Client: The target is a bacterial archease domain-containing protein: MNQPTTHVSQTETAQVRWEHFPHQADMGVRGIGPTKEAAFEQAAMALTAVITNPESVRPVEAVSITCDAPDDELLLVDWLNALVYEMATRNMLFGRFAVQIHDHRLQATAWGEPVDVARHQPAVEVKGATYTALSVKEEQEPEGCWIAQCVVDV

The starting design is a 68-residue minibinder: GFEELLRILRERLGSDDPELLRYAEHQARRYWGKYEKAKSPEEREFLLEFIQGILERYREYLEERRRR

In silico complex, binder last:
Amino acid sequence: MNQPTTHVSQTETAQVRWEHFPHQADMGVRGIGPTKEAAFEQAAMALTAVITNPESVRPVEAVSITCDAPDDELLLVDWLNALVYEMATRNMLFGRFAVQIHDHRLQATAWGEPVDVARHQPAVEVKGATYTALSVKEEQEPEGCWIAQCVVDV
Amino acid sequence: GFEELLRILRERLGSDDPELLRYAEHQARRYWGKYEKAKSPEEREFLLEFIQGILERYREYLEERRRR
């Protein structure tokens, strides 16, 4: 059996990223990925990145989250606010996420650990997600690129 | 309280975006349920501030739309 040739186009495998964008005194968070779920996962990464370096958060404890909203944009707000709630009430940070979405219902797992001030050096606390710059959409080019974004209050 | 805030907002702006208003109420009620079940003073204090933030962000959204 011959190995596959060098024509493998592996760049489409999880071309995921998160970004921040400025918005006055607050911070915009943006997730980008090949699926809506990946974009939501990356938006959560962007949320953690407002607080700490996401790479510093060890994925040792799992938290289950469910959300239900009337559309994708409000689902994103619900998702980010659920994370703010869990971080605050558990005194945890999260750095890895798995999201599934069916008909504007979200089921997710967030992995993280209790806050370690010395290692995480939290910069701010996020008060919640807002309706500002709120958008969840698929870009036509490149094909299969989803973007999920909004401004969060710090 | 929560019901009084919604009454005031509806009177000021009417039903320009009733679905968003209903969603904001749903989110606030979700966390109010958690507040009623909270076991520590710290969690209770956080939840009151969190719910207030949800309501304030919705009020700011409505004010922004009114300026148009």

Where do they meet?

Consultant: Binder helices 2 and 3 lie against a helical stretch of the target that includes L74, D78, N81 and Y85. Helix 3 also reaches the target's K127–A129 strand, nearby D153 and the loop carrying T130 and Y131. Every residue I name from 66 upward is the target's; lower numbers are the binder's. All structures and outcomes here are predicted, and none is measured.

Client: What does R65->K do in helix 3?

Consultant: Predicted affinity is about unchanged. Neither positively charged side chain makes a steady target contact. The start remains the parent sequence, meaning the best so far, on which the next design is built.

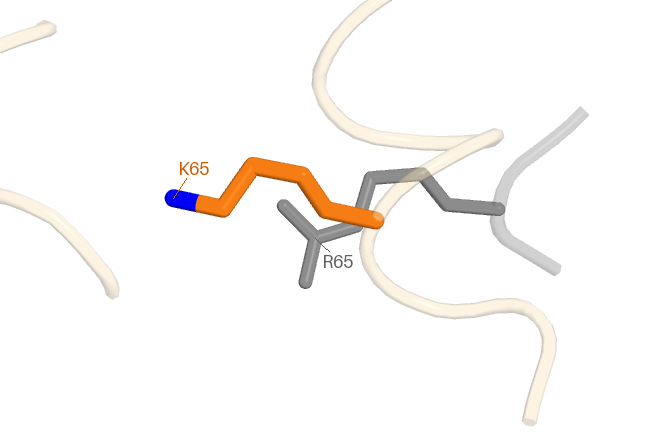
R65->K, with the old side chain gray and the new one orange; target residues, blue in close-ups, are too distant to appear here. Only one of the repeated predictions is pictured each time, with dashes for its possible hydrogen bonds; the description keeps to bonds found in a majority of the models.

Client: And E49->D with I54->L, in the same helix?

Consultant: That is a predicted gain, and both mutations enter the parent sequence. Position 49 stays out of contact, while L54 rests against N81, which I54 does not steadily reach here. R57 gains a hydrogen bond to the A129 backbone, although R30 loses its salt bridge with D78. Closer packing may help, but neither mutation is tested alone.

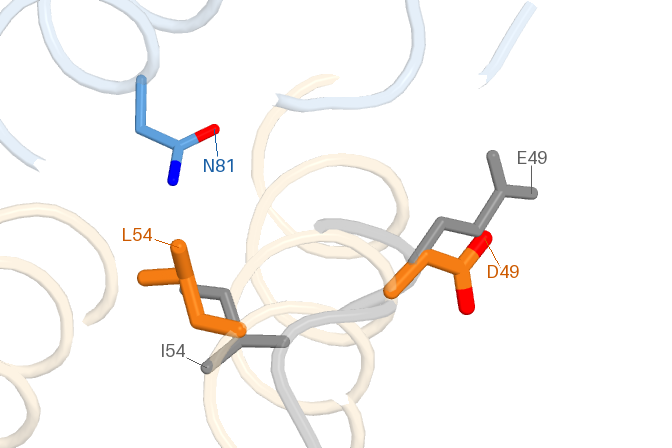
I54->L and E49->D, with target N81.

Client: What about L54->F with R57->L?

Consultant: Computed binding goes down. F54 loses the N81 contact. L57 touches V77, T130 and Y131, but its hydrocarbon side chain cannot replace arginine's hydrogen bond to A129 or salt bridge with D153. Either mutation could be responsible.

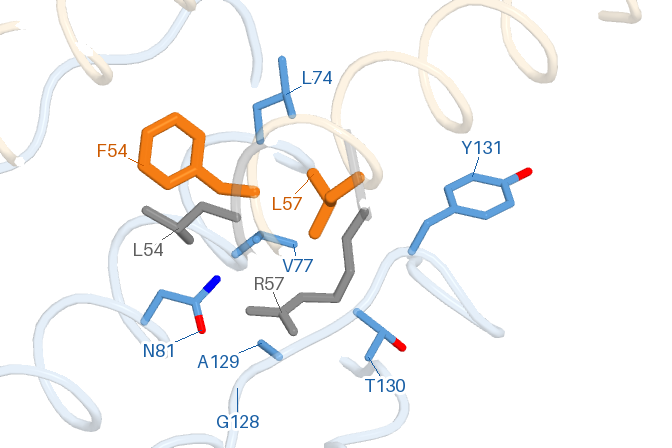
R57->L and L54->F, with target V77, N81 and G128 through Y131.

Client: In helix 2, how do Y31->A and K34->R fare?

Consultant: The design scores below the parent sequence. R34 lies against Y85 as the lysine does, but alanine at 31 no longer reaches that ring. Losing the aromatic contact is the likelier cause, though the pair leaves this open.

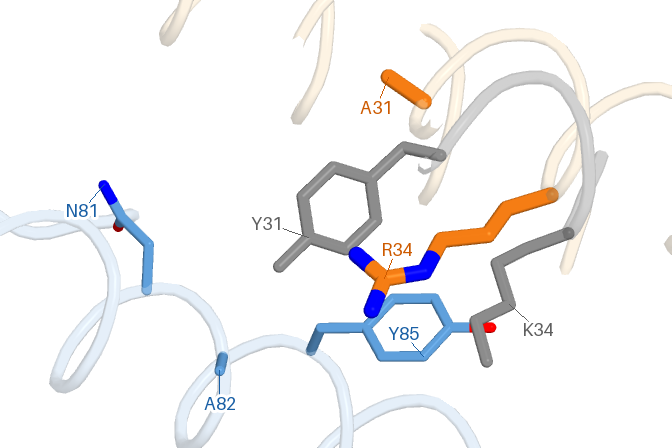
Y31->A and K34->R, with target N81, A82 and Y85.

Client: Y23->F in helix 2, with F50->L in helix 3?

Consultant: A large predicted loss. In the parent sequence, Y23 touches A69, P70 and L74 and hydrogen-bonds to D78, while F50 nestles among N81, V84 and Y85. The mutations remove a hydroxyl and an aromatic ring, but this design cannot be placed reliably on the target, so its contacts are unknown.

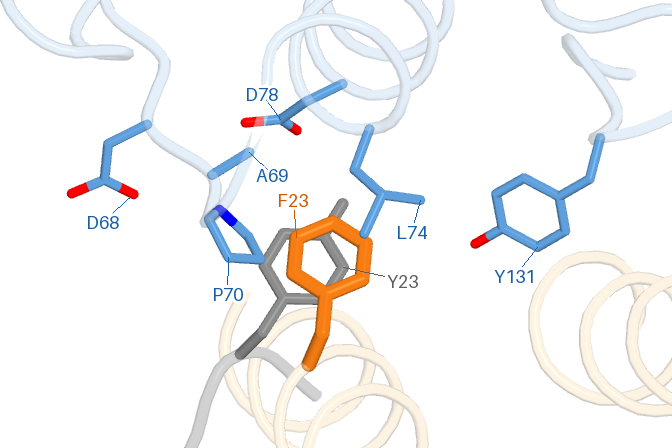
Y23->F, with target A69, P70, L74 and D78.

Client: What happens with E25->R in helix 2?

Consultant: Predicted affinity rises, and R25 joins the parent sequence. Neither residue has a steady target contact, so direct contacts do not explain it. Nearby, H26 gains a hydrogen bond to D78, and Y23 leaves A69 and P70 and bonds to Y131. Reversing the charge may suit this acidic part of the target.

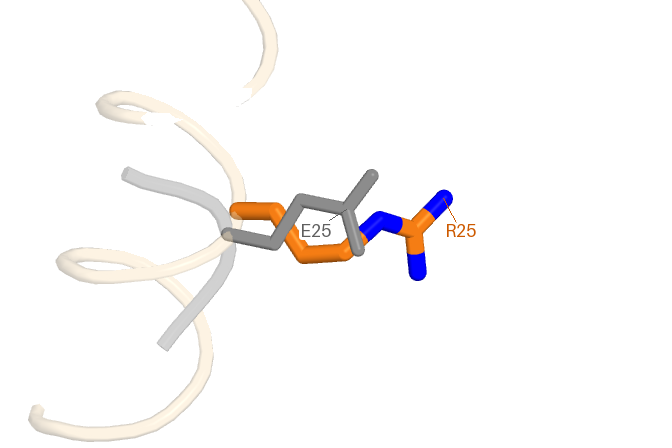
E25->R, with no target residue close enough to draw.

Client: How about F46->L and R57->H, both in helix 3?

Consultant: Computed binding goes down sharply. F46 covers Y85, A88 and T89, whereas leucine holds none of them. H57 touches T130 and Y131 and hydrogen-bonds to D153, but lacks arginine's contacts with G128 and A129. Shorter reach may hurt at both positions.

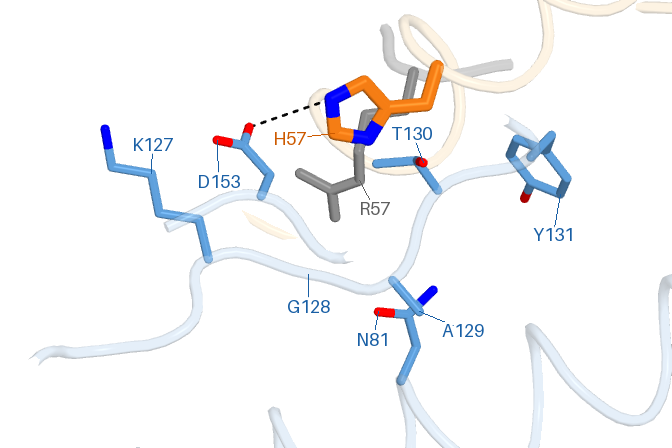
R57->H, with target K127 through Y131 and D153.

Client: And R30->V in helix 2, with Y61->M in helix 3?

Consultant: This scores far below the parent sequence. Short, uncharged valine gives up arginine's contact with acidic D78, and the H26–D78 hydrogen bond and K34–E86 salt bridge also disappear. M61 still touches Y131, though perhaps less snugly than a ring.

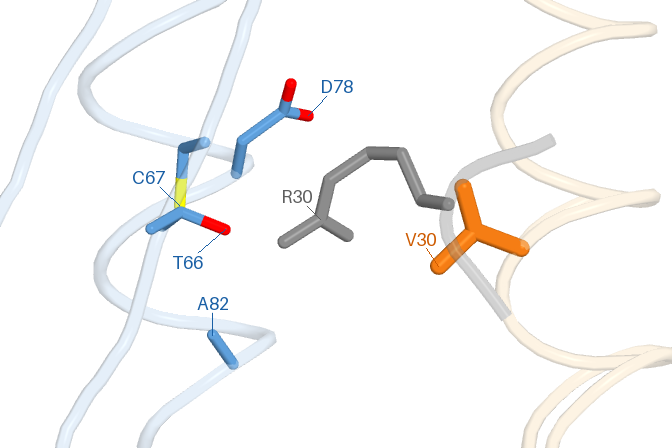
R30->V, with target T66, C67, D78 and A82.

Client: What comes of F50->M with Y61->K?

Consultant: Predicted affinity falls steeply, and the binder sits differently. M50 meets A129, T130 and Y131 in place of the N81–Y85 patch, and K61 trades the Y131 contact for a salt bridge with D71. The original rings may help set the binder's orientation.

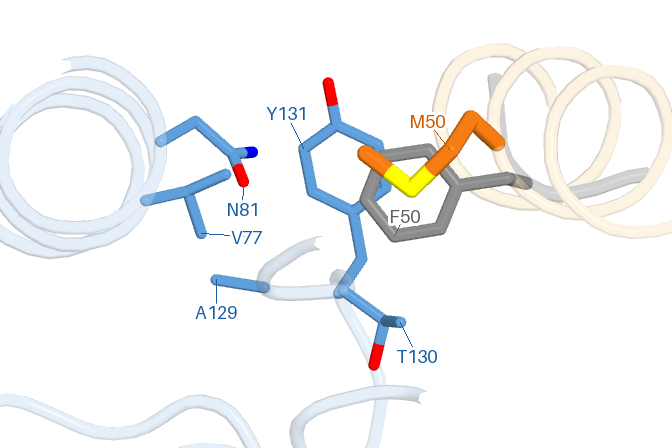
F50->M, with the old binder laid onto the new pose, near target N81, A129, T130 and Y131.

Client: Y58->M alone, in helix 3?

Consultant: That brings a predicted loss. Tyrosine lies against Y131, while methionine only grazes it, and the Y23–Y131 and H26–D78 hydrogen bonds are lost too. A flat ring probably supports Y131 better than a flexible chain.

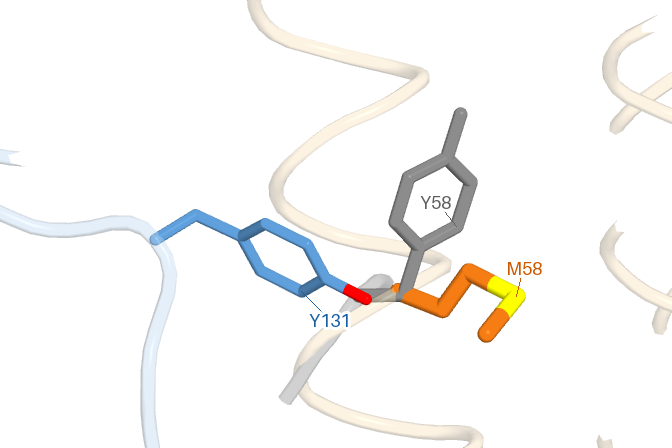
Y58->M, with target Y131.

Client: What about Y31->I with Y61->F?

Consultant: The predicted loss is large. F61 keeps the Y131 contact, but I31 loses Y85, and R57 slips off G128. That points toward position 31, without ruling out a role for the Y61 hydroxyl.

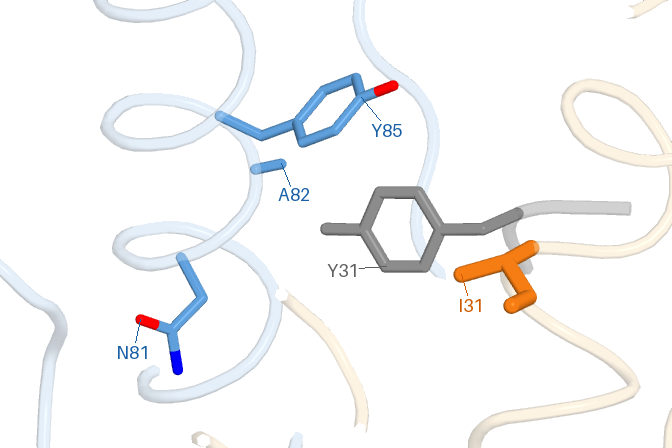
Y31->I, with target N81, A82 and Y85.

Client: And F50->Y?

Consultant: Computed binding goes far down. Tyrosine keeps Y85 and hydrogen-bonds to the N81 backbone, but loses phenylalanine's packing against N81 and V84. The patch seems to fit a plain ring, and the new bond may not repay the cost of accommodating a polar hydroxyl.

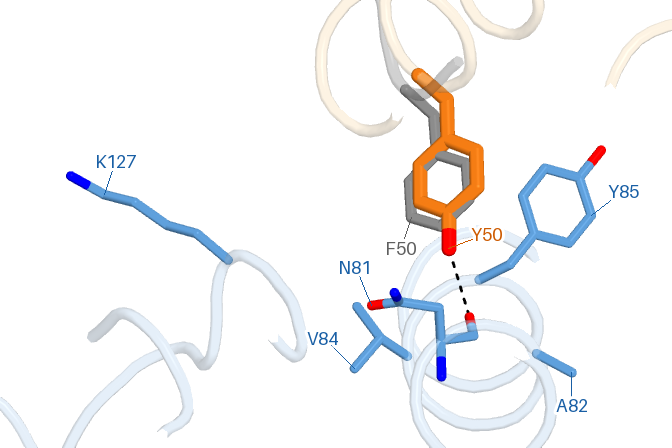
F50->Y, with target N81, V84 and Y85.

Client: How does H26->Y in helix 2 do with L54->I?

Consultant: It scores above the parent sequence and takes its place. Like histidine, Y26 hydrogen-bonds to D78, but the larger ring also lies against P70 and D78 and bonds to the D68 backbone. Position 54, back to isoleucine, keeps the N81 contact. Y26 is the likelier source of the gain, though it is not isolated.

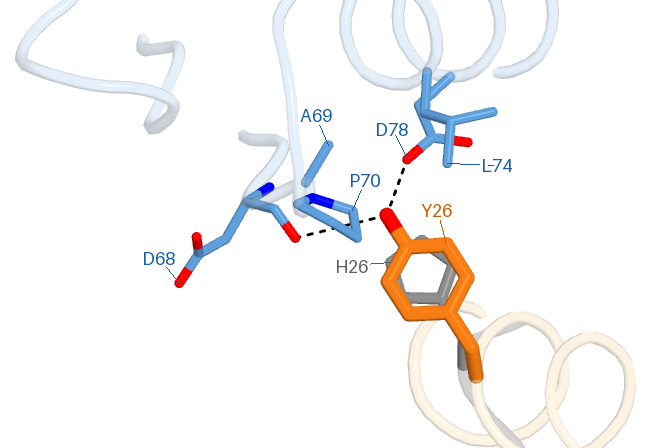
H26->Y, with target D68, P70 and D78.

Client: What do Y26->V and R57->A do?

Consultant: Predicted affinity falls a long way. V26 merely brushes D68, giving up tyrosine's hydrogen bonds and packing. A57 retains Y131 but loses G128, A129, T130 and the D153 salt bridge. Both side chains look too short and nonpolar for these partners.

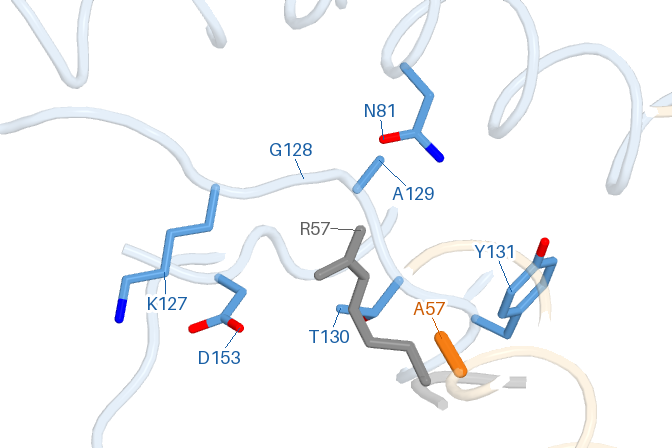
R57->A, with target K127 through Y131 and D153.

Client: Y23->I, together with L47->Y in helix 3?

Consultant: The pair gives a large predicted loss. Y23 touches L74 and hydrogen-bonds to Y131, whereas I23 hardly reaches L74, and neighboring Y26 loses its bonds to D68 and D78. Y47 contacts Y85 as leucine does, so I suspect the disruption around position 23.

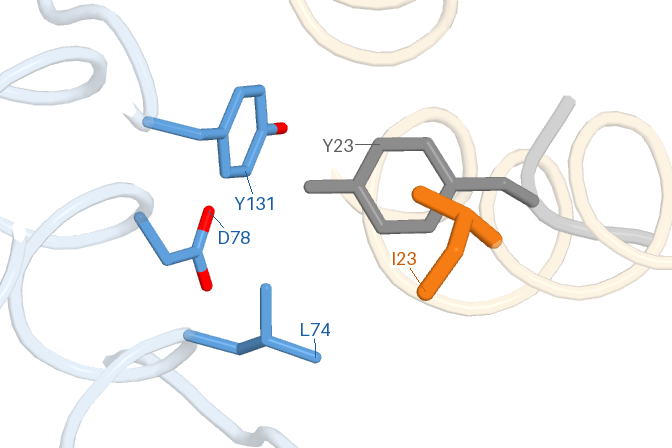
Y23->I, with target L74, D78 and Y131.

Client: How does Y58->I compare?

Consultant: It scores far below the parent sequence. Isoleucine still touches Y131, but Y23 loses its hydrogen bond there, and Y26 and R30 pack less against D78. As with methionine, the effect spreads, suggesting that Y58 helps keep helix 2 seated.

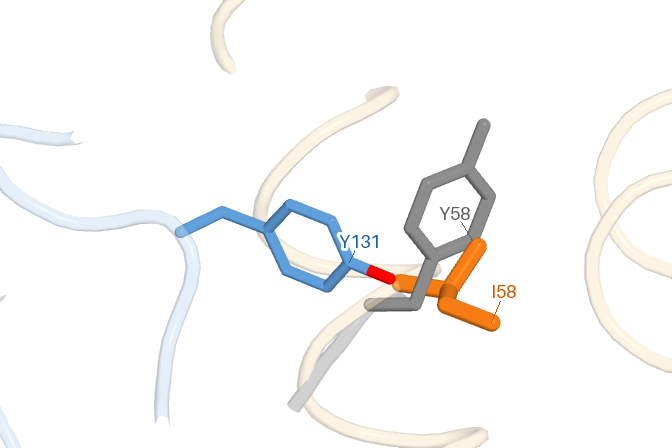
Y58->I, with target Y131.

Client: And F50->V?

Consultant: Computed binding goes down steeply. Valine holds Y85 but not N81 or V84, and F46 loses A88. It is probably too small to fill the space the ring occupies.

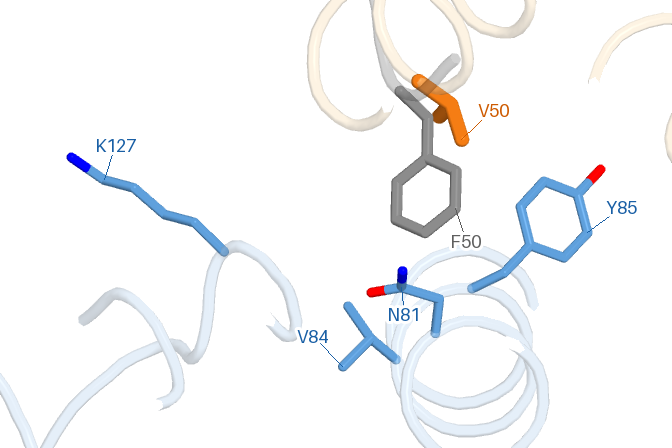
F50->V, with target N81, V84 and Y85.

Client: What about I54->K with Y58->M?

Consultant: Predicted affinity falls sharply. K54 keeps N81 and forms a salt bridge with D78, but R30 loses its own, so the two may compete. M58 still contacts Y131, yet that mutation is unfavorable alone in an earlier parent sequence, so lysine cannot take all the blame.

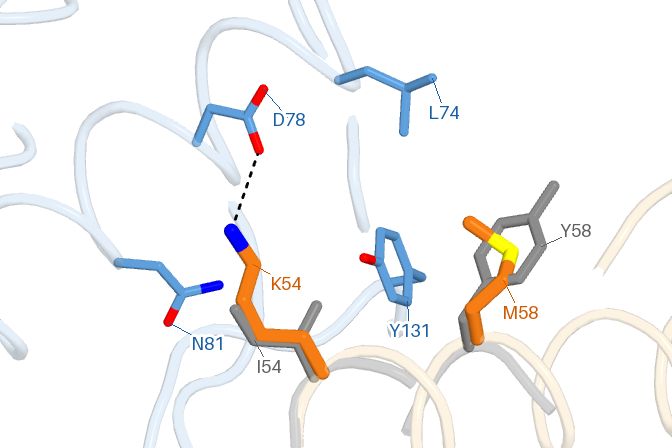
I54->K and Y58->M, with target L74, D78, N81 and Y131.

Client: And F50->L with Y61->I?

Consultant: A large predicted loss. Aliphatic side chains replace the rings facing the N81–Y85 patch and Y131. As in the other design containing L50, no dependable placement emerges, so there are no new contacts to interpret.

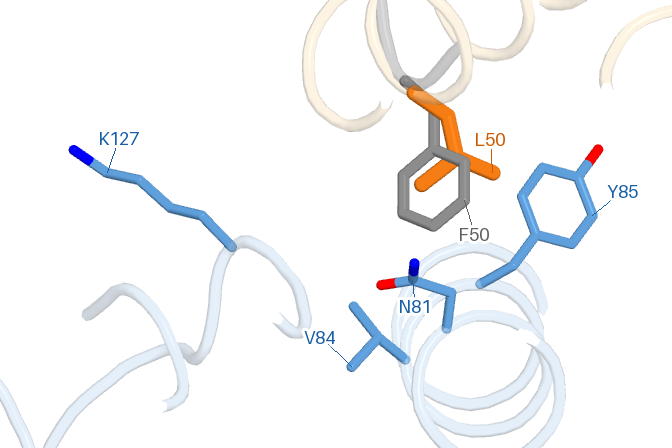
F50->L, with the variant laid onto the earlier design's pose, near target N81, V84 and Y85.

Client: Which design ranks highest overall?

Consultant: The one carrying E25->R, H26->Y and E49->D, with isoleucine restored at 54. It scores far above the start, and its interface is confidently predicted. Its sequence is: GFEELLRILRERLGSDDPELLRYARYQARRYWGKYEKAKSPEEREFLLDFIQGILERYREYLEERRRR

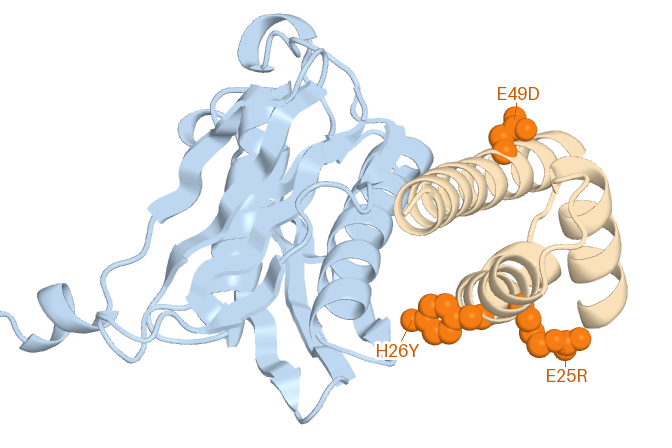
The whole final complex, with the target pale blue, the binder pale orange and side chains that differ from the start as orange spheres.

Client: So what does this target want from a binder?

Consultant: The predictions favor aromatic packing around target Y85 and Y131. The clearest cases, backed by single mutations, are phenylalanine at binder 50, against N81, V84 and Y85, and tyrosine at 58, against Y131. Paired mutations suggest keeping Y31 and F46 beside Y85, and Y23 and Y61 beside Y131.

For polar contacts, they favor Y26 reaching D68 and D78, R30 pairing with D78, and R57 spanning the A129 backbone and D153, again on paired evidence. Position 54 accepts isoleucine or leucine against N81, and arginine is preferred to glutamate at 25, outside the contact surface.

They disfavor replacing the interface rings with aliphatic side chains, adding a hydroxyl at 50 and shortening the interface arginines. A new hydrogen bond or salt bridge is no assurance of a predicted gain when existing contacts are lost with it.